Designing a minibinder against a Novosphingobium MarR regulator

The target is a MarR-family DNA-binding transcriptional regulator from Novosphingobium, possibly just one domain of it.

Target sequence: MDAYTDTEQECLRLAVALYNLRRKRDEASEMKALFGEPGWDILLDLYIAQCRRMEIQVSSVCLDAGVPSTTILRWIARLEKEGLIYRIADNADARRRYVRLTQEGHEMMRRILGELSRSAPSGVV

The site is a largely helical surface with hydrophobic side chains, a charged rim and a C-terminal tail. The binder has 65 residues and meets it with its second and third helices.

Starting binder: MPDREIKIRILRRQLEELEDEDDRRYFRRLLESFLRIGAEYKGSTTFDILFFAAQDVYRFLRSRR

Structure prediction before any mutation:
């Protein structure tokens, strides 16, 4: 139980660190469009939200990244087509949709972040 | 698939460009793991995600040296 909790906390910390570093990269670069890789950003955002037991509306995904909404929606569709995320209607308002990782998407992110953190040289995180 | 092959070649070239032995060992292990993950998740989007995650790591390792 504690071993799983420690690993999950390390994955969460790494996801937060990567998300923030990418935001700082975007702020510093005038070539933001060339570094716009929103699929990874979307997956980081959703992973963080799920670890924190928070729901994310489609309109709120990567809001602080400054990526056009049409680009975010296109990547959401790609990720959904490949079974990594899914959209679900709000119970109170069917016009509002939330985005979640599928079980497969969450496990993929956990494996990626786990591999990133394993045997990391000093200073990677 | 030519795009995947090009990306794999880029990653291997990046591995060779890392001069620090600990950085090279870490990046090599990471790439081996990412290739295994990529084989399990067959979608082209999954491999793109792995590639971009690896780019974050490569840029970080290079920037601190």
């Amino acid at each position: 139980m504690d071993a799983y909790t420690d690993t999950e906390q390390e994955c969460l910390r790494l996801a937060v660190a990567l998300y923030n570093l990418r935001r700082k990269r975007d702020e510093a670069s005038e070539m933001k469009a060339l570094f716009g890789e929103p699929g990874w950003d979307i997956l980081l955002d959703l992973y963080i939200a799920q670890c924190r037991r928070m729901e994310i509306q489609v309109s709120s995904v990567c809001l602080d990244a400054g990526v056009p909404s049409t680009t975010i929606l296109r990547w959401i569709a790609r990720l959904e087509k490949e079974g990594l995320i899914y959209r679900i209607a709000d119970n109170a308002d069917a016009r509002r949709r939330y985005v979640r990782l599928t079980q497969e998407g969450h496990e993929m992110m956990r494996r990626i972040l786990g591999e990133l953190s394993r045997s990391a040289p000093s200073g990677v995180v | 698939m030519p795009d995947r092959e090009i990306k794999i070649r880029i990653l291997r070239r990046q591995l060779e460009e890392l001069e620090d032995e600990d950085d090279r060992r870490y990046f090599r292990r990471l790439l081996e793991s990412f290739l295994r993950i990529g084989a399990e998740y067959k979608g082209s989007t999954t491999f793109d995600i792995l590639f971009f995650a690896a780019q974050d790591v490569y840029r970080f390792l290079r920037s601190r040296r």

Nothing here is measured: structures and binding effects alike are computational predictions. Each trial mutates the parent, meaning the best design so far.

1. F60→I changes a third-helix residue that rests against G123 and V124 in the target's tail. Predicted binding to the target is higher. The isoleucine keeps V124 and reaches the target's L21, so a compact, branched side chain probably fits better between helix and tail. I60 is carried forward.

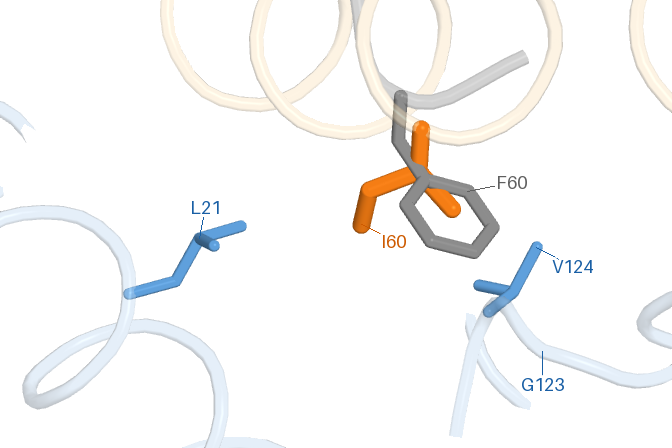
F60→I beside target L21, G123 and V124, with the old side chain gray, the new one orange and target residues blue. Here and below, any dashes link polar atoms that lie close in one sampled model; the discussion ignores those that don't recur across predictions.

2. Y26→F + E40→D alters the second helix, where Y26 hydrogen-bonds to the target's L116 backbone and lies along S119 to P121, and E40 pairs with target R111. Predicted affinity goes down. D40 keeps the salt bridge, but F26 loses L116, and binder R29 lets go of target E115 and the R118 backbone. I suspect the missing hydroxyl, though the two mutations are not separated. The parent stays.

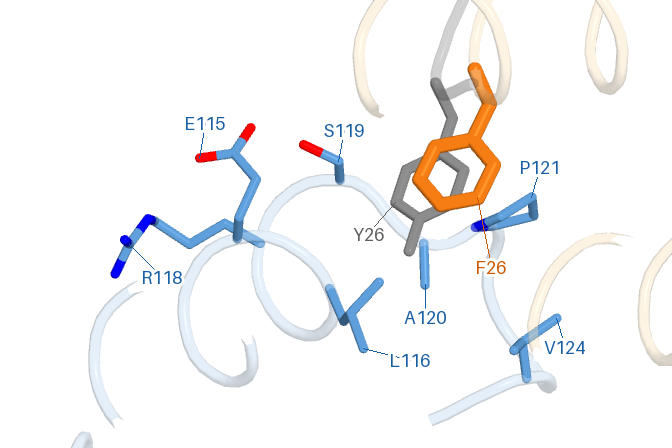
Y26→F with target E115, L116, R118 to P121 and V124.

3. E40→L replaces the acid that pairs with target R111. The model shows no real change from the parent, which is kept. Leucine lies against the arginine, and binder Y41 gains a hydrogen bond to it. The salt bridge appears replaceable.

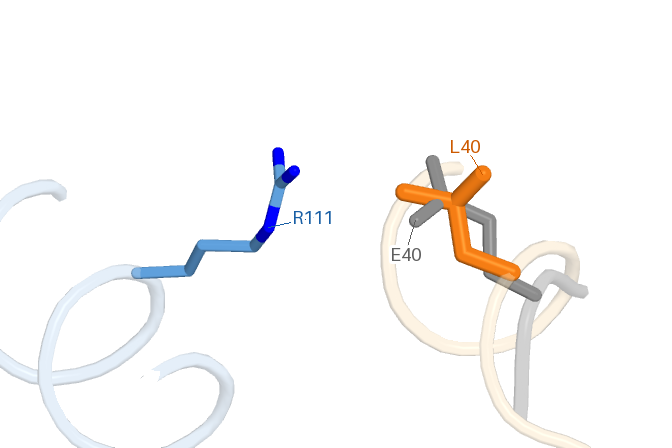
E40→L next to target R111.

4. T45→N sits at the start of the third helix, where the threonine hydrogen-bonds to target E82 through both side chain and backbone. The swap is expected to leave an equally good binder. Asparagine preserves those bonds and adds contact with target W75, to no evident benefit. T45 stays for now.

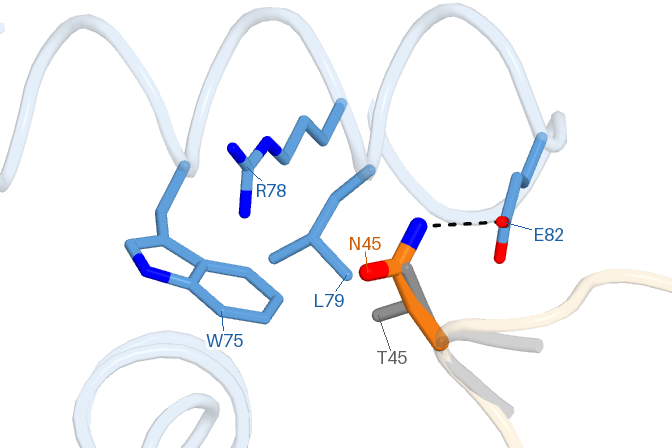
T45→N among target W75, R78, L79 and E82.

5. A53→W enlarges a third-helix residue that lies against target W40. With it, the target is predicted to be held far more weakly. The tryptophan touches W40 and target I112, but binder F34 loses I112 and L116, and binder D56 loses L18. The indole probably wedges apart a closely fitted interface. Alanine stays.

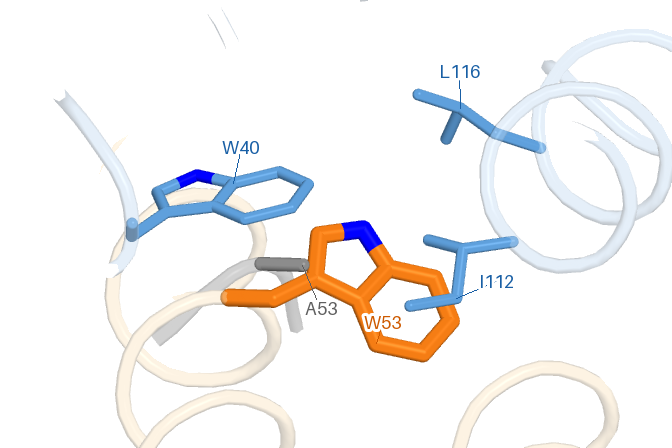
A53→W with target W40, I112 and L116.

6. T45→A removes the hydroxyl that bonds to target E82. Computed binding is higher. Alanine keeps the backbone bond and nestles against target R78 and E82, while binder S44 gains hydrogen bonds to both. A small, helix-favoring residue may let this end of the helix settle more snugly. A45 joins the parent.

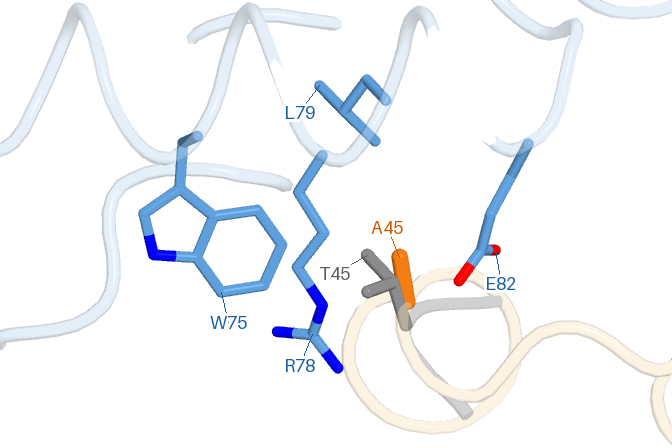
T45→A among target W75, R78, L79 and E82.

7. I49→T changes a third-helix side chain seated on target G39, W40 and L43. Predicted affinity falls. Threonine still reaches W40 and L43 but loses G39. It is branched like isoleucine, so the likely cost is having less hydrocarbon, and a hydroxyl, in a greasy spot. The parent is unchanged.

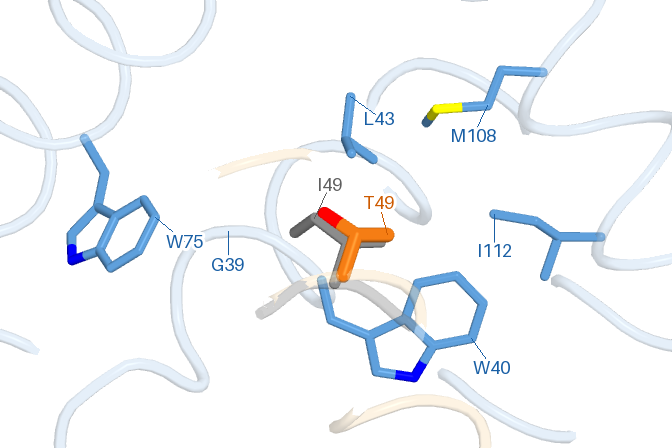
I49→T with target G39, W40, L43, W75, M108 and I112.

8. F34→L + I49→L changes the second-helix ring that covers target I112 and L116, along with the isoleucine on G39, W40 and L43. The prediction is a large regression, and neither is kept. L49 has the same partners as before, but L34 and binder Y26 both lose L116, and binder T46 loses its backbone bond to target E82. Both helices seem to shift, and this trial alone cannot say which leucine is responsible.

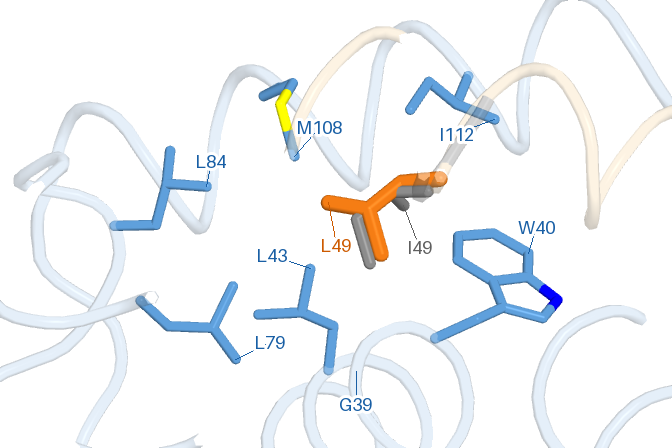
I49→L with target G39, W40, L43, L79, L84, M108 and I112.

9. F52→W + R64→Q alters the third helix, where F52 touches target E37 and W40, and R64 touches G123 and bonds to the S122 backbone. The pair should leave an equally good binder, by prediction. W52 meets the same residues, while Q64 keeps G123 and gives up the hydrogen bond. Unless the effects cancel, neither the larger ring nor that bond matters much. The parent stands.

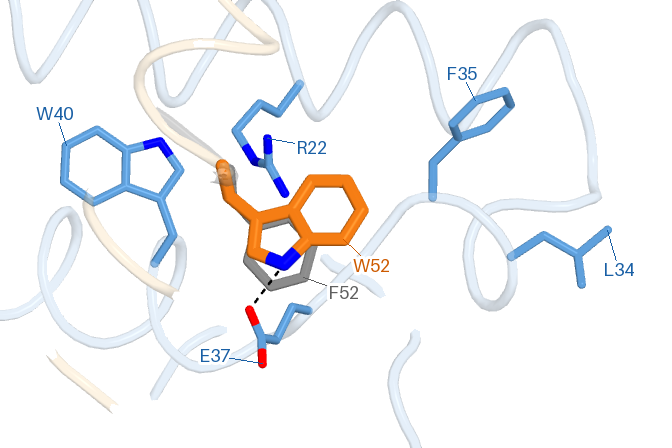
F52→W with target R22, L34, F35, E37 and W40.

10. Y26→T + L30→Y changes the tyrosine lying along target L116 and S119 to P121, and the leucine against E115 and L116. The modelled hold on the target becomes much weaker. T26 only grazes S119. Y30 takes over much of the vacated surface and bonds to the backbone of L116, S119 and A120, but binder R29 again loses its bonds to target E115 and R118. A tyrosine one turn along is apparently no substitute, although either mutation could do the harm. Both are dropped.

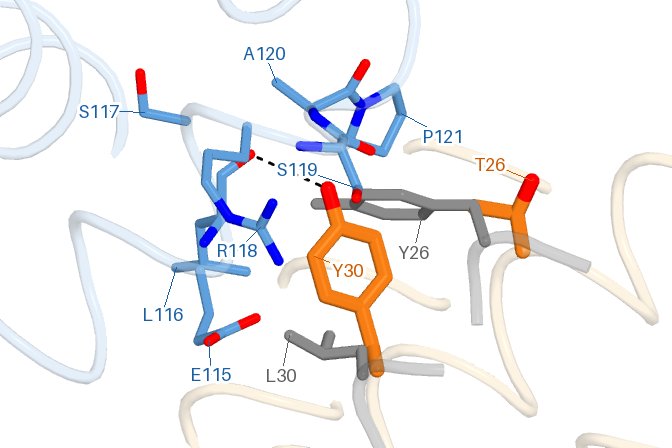
Y26→T + L30→Y along target E115 to P121.

11. A45→E puts an acid where alanine touches target R78 and E82. Predicted binding is lower. The glutamate pairs with R78, but binder D48 loses its own salt bridge to that arginine, and the new charge sits close to E82. Position 45 also loses its backbone bond to E82, as does binder T46. Repulsion and competition for R78 probably outweigh the new pair, and A45 remains.

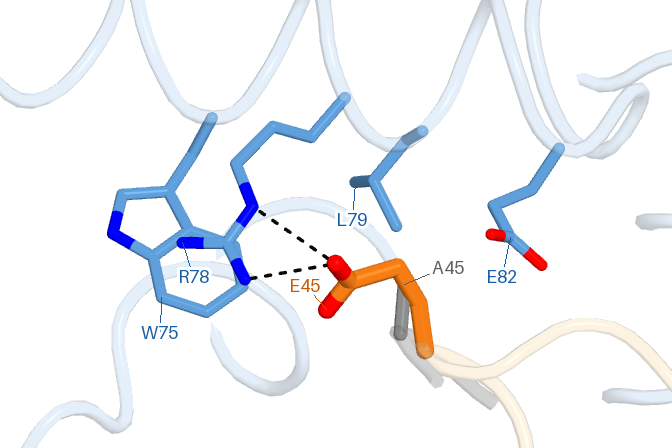
A45→E among target W75, R78, L79 and E82.

12. I49→V + F52→E changes the isoleucine on target G39, W40 and L43 and the ring beside target E37 and W40. Predicted affinity goes up. Valine keeps all of isoleucine's partners, E52 still touches W40 and forms a salt bridge with target R22, and binder Y41 reaches target L84. An acid suits this basic edge, and valine remains branched and nonpolar, but the credit cannot be divided. Both are carried forward.

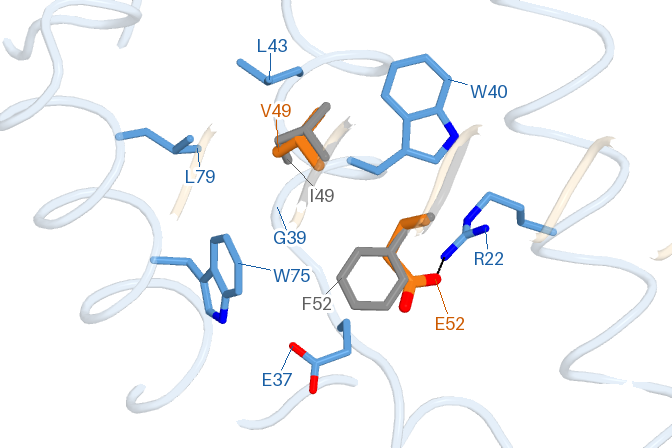
I49→V + F52→E with target R22, E37, G39, W40, L43, W75 and L79.

13. S44→P changes the first turn of the third helix, where serine bonds to target R78 and, through its backbone, E82. The computed result is level with the parent. Proline makes only glancing contact with either. It is often comfortable at a helix start, which may offset the lost bonds. S44 is retained.

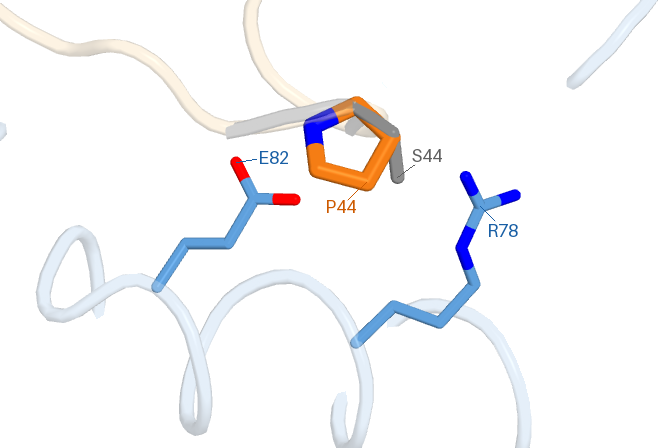
S44→P beside target R78 and E82.

14. D56→R reverses a third-helix charge that pairs with target R22, bonds to W40 and touches L18. The swap is predicted to leave the binder about as good. Arginine sits near the like-charged R22, and binder E52 loses its salt bridge there, but R56 pairs with target E37 and D41 and bonds to the L18 backbone. One charge network seems to substitute for another. D56 stays.

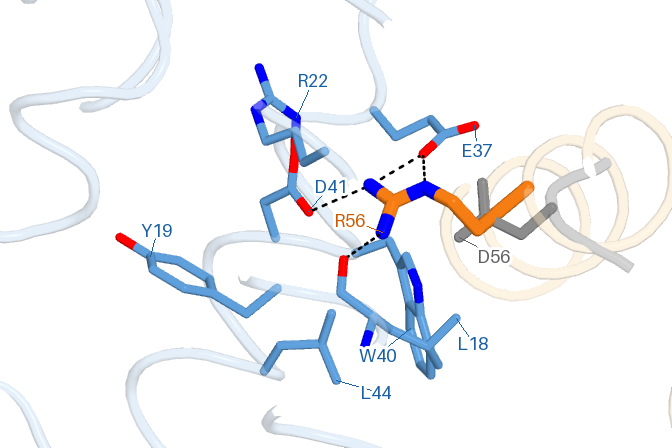
D56→R with target L18, Y19, R22, E37, W40, D41 and L44.

15. F34→M + V49→A changes the ring on target I112 and L116 and the valine on G39, W40 and L43. Were these adopted, the target would be held more weakly in the model, so the parent is kept. Methionine only brushes L116, alanine retains just W40, and binder T46 loses its bonds to target E82. Thinner hydrophobic packing is the likely cause, at either position or both.

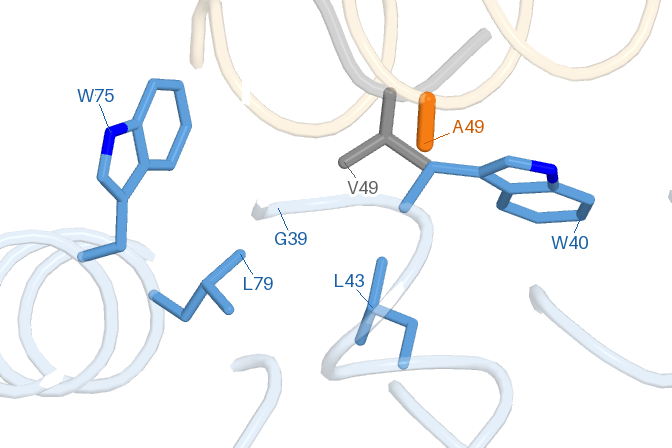
V49→A with target G39, W40, L43, W75 and L79.

16. P2→L + F34→L combines a first-helix position that has no lasting target contact with the ring on target I112 and L116. Predicted binding is steady, and the parent stays. L2 remains clear of the target, and L34 keeps only I112, while binder V57 picks up L116. Since leucine is tolerated here, the large loss in trial 8 points toward I49→L or the combination, with the caveat that the parent has changed since.

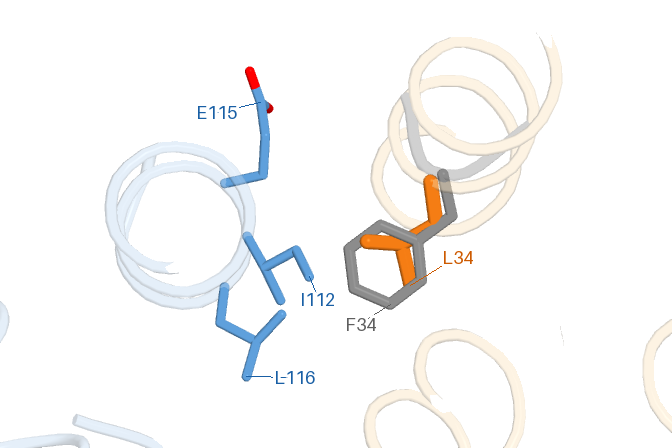
F34→L with target I112, E115 and L116.

17. D22→E lengthens a second-helix acid that only skims target P121. Predicted affinity stays about the same. Glutamate makes fuller contact with the proline, but this peripheral touch seems worth little, and it is not adopted.

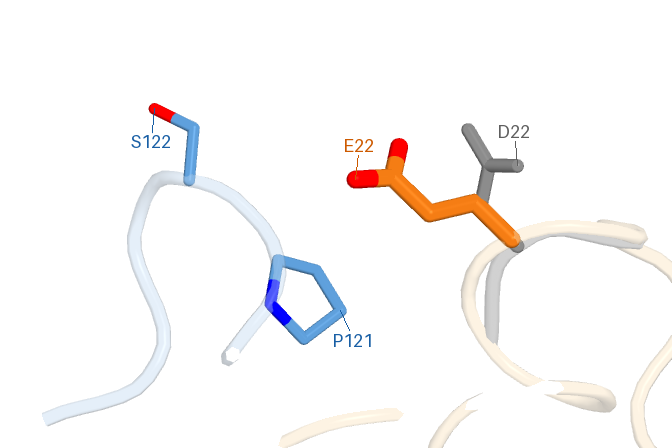
D22→E near target P121 and S122.

18. D23→F replaces the neighboring acid, also in marginal contact with target P121. Again the model finds no appreciable change from the parent, which is retained. The ring rests on the proline, and binder L61 and R64 gain contacts with target V124 and G123. Those contacts do not explain why nothing improves.

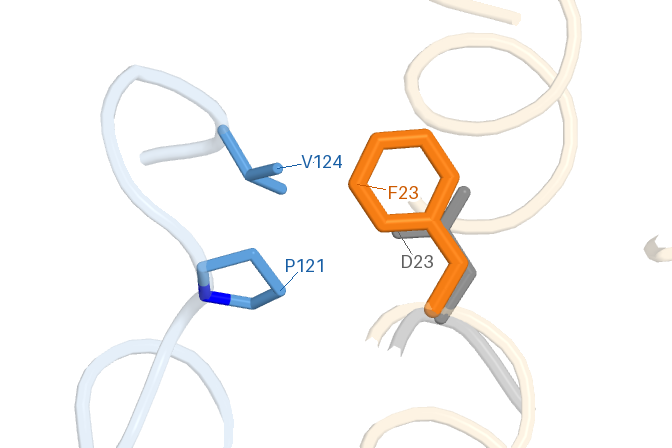
D23→F near target P121 and V124.

19. S33→A removes a second-helix hydroxyl that bonds to target E115. The swap is expected to leave an equally good binder. Alanine still touches E115, and binder V57 gains target L116. The hydrogen bond looks dispensable, perhaps because water serves the glutamate as well. The parent stands.

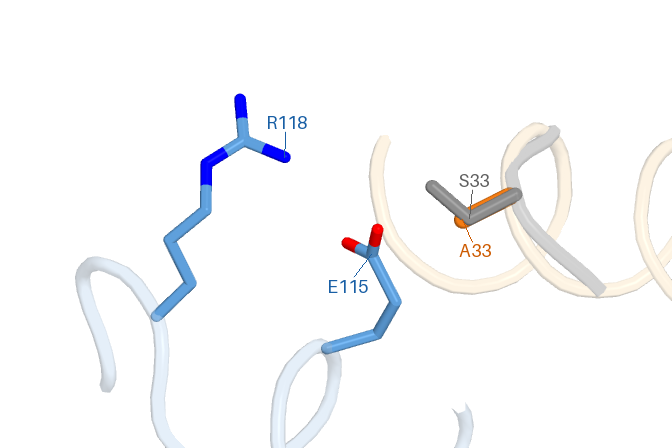
S33→A beside target E115 and R118.

The best design comes from trial 12 and carries T45→A + I49→V + F52→E + F60→I. Its predicted binding is far better than that of the starting design, and its interface is modelled with confidence.

Final binder: MPDREIKIRILRRQLEELEDEDDRRYFRRLLESFLRIGAEYKGSATFDVLFEAAQDVYRILRSRR

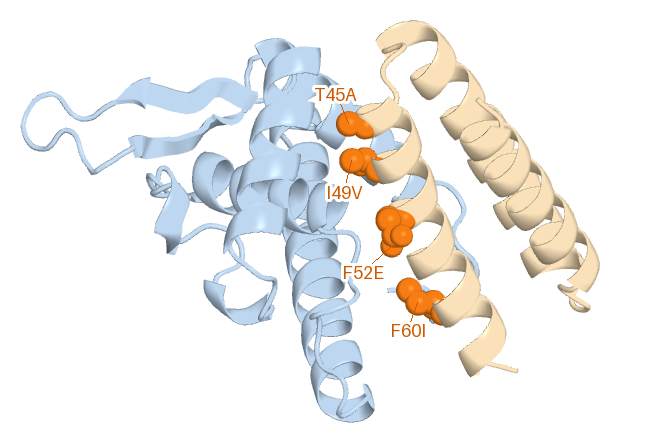
The final complex, with the target pale blue, the binder pale orange and the side chains that differ from the start as orange spheres.

The predictions favor a close hydrophobic fit at the center of this site. Binder position 49, against target G39, W40 and L43, does best with a branched, nonpolar valine or isoleucine. Threonine is worse, as are the paired mutations that bring in leucine or alanine. Position 53 should stay small against target W40, where tryptophan is very costly. Position 34 covers target I112 and L116 with phenylalanine, though leucine can serve, and position 60 prefers isoleucine to phenylalanine between target L21 and V124.

Toward the edges, the predictions favor keeping binder Y26 along the target's tail, with R29 bonded to target E115, since both designs that replace the tyrosine fare worse. Position 45 does best as alanine, with its backbone bonded to target E82 and target R78 left to binder D48; glutamate there is to be avoided. Binder E52 and D56 complement target R22, although arginine at 56 finds other partners. Positions 22, 23, 33, 40, 44 and 64 tolerate the substitutions tried, so adding rim contacts promises less than getting the size and shape of the central side chains to fit.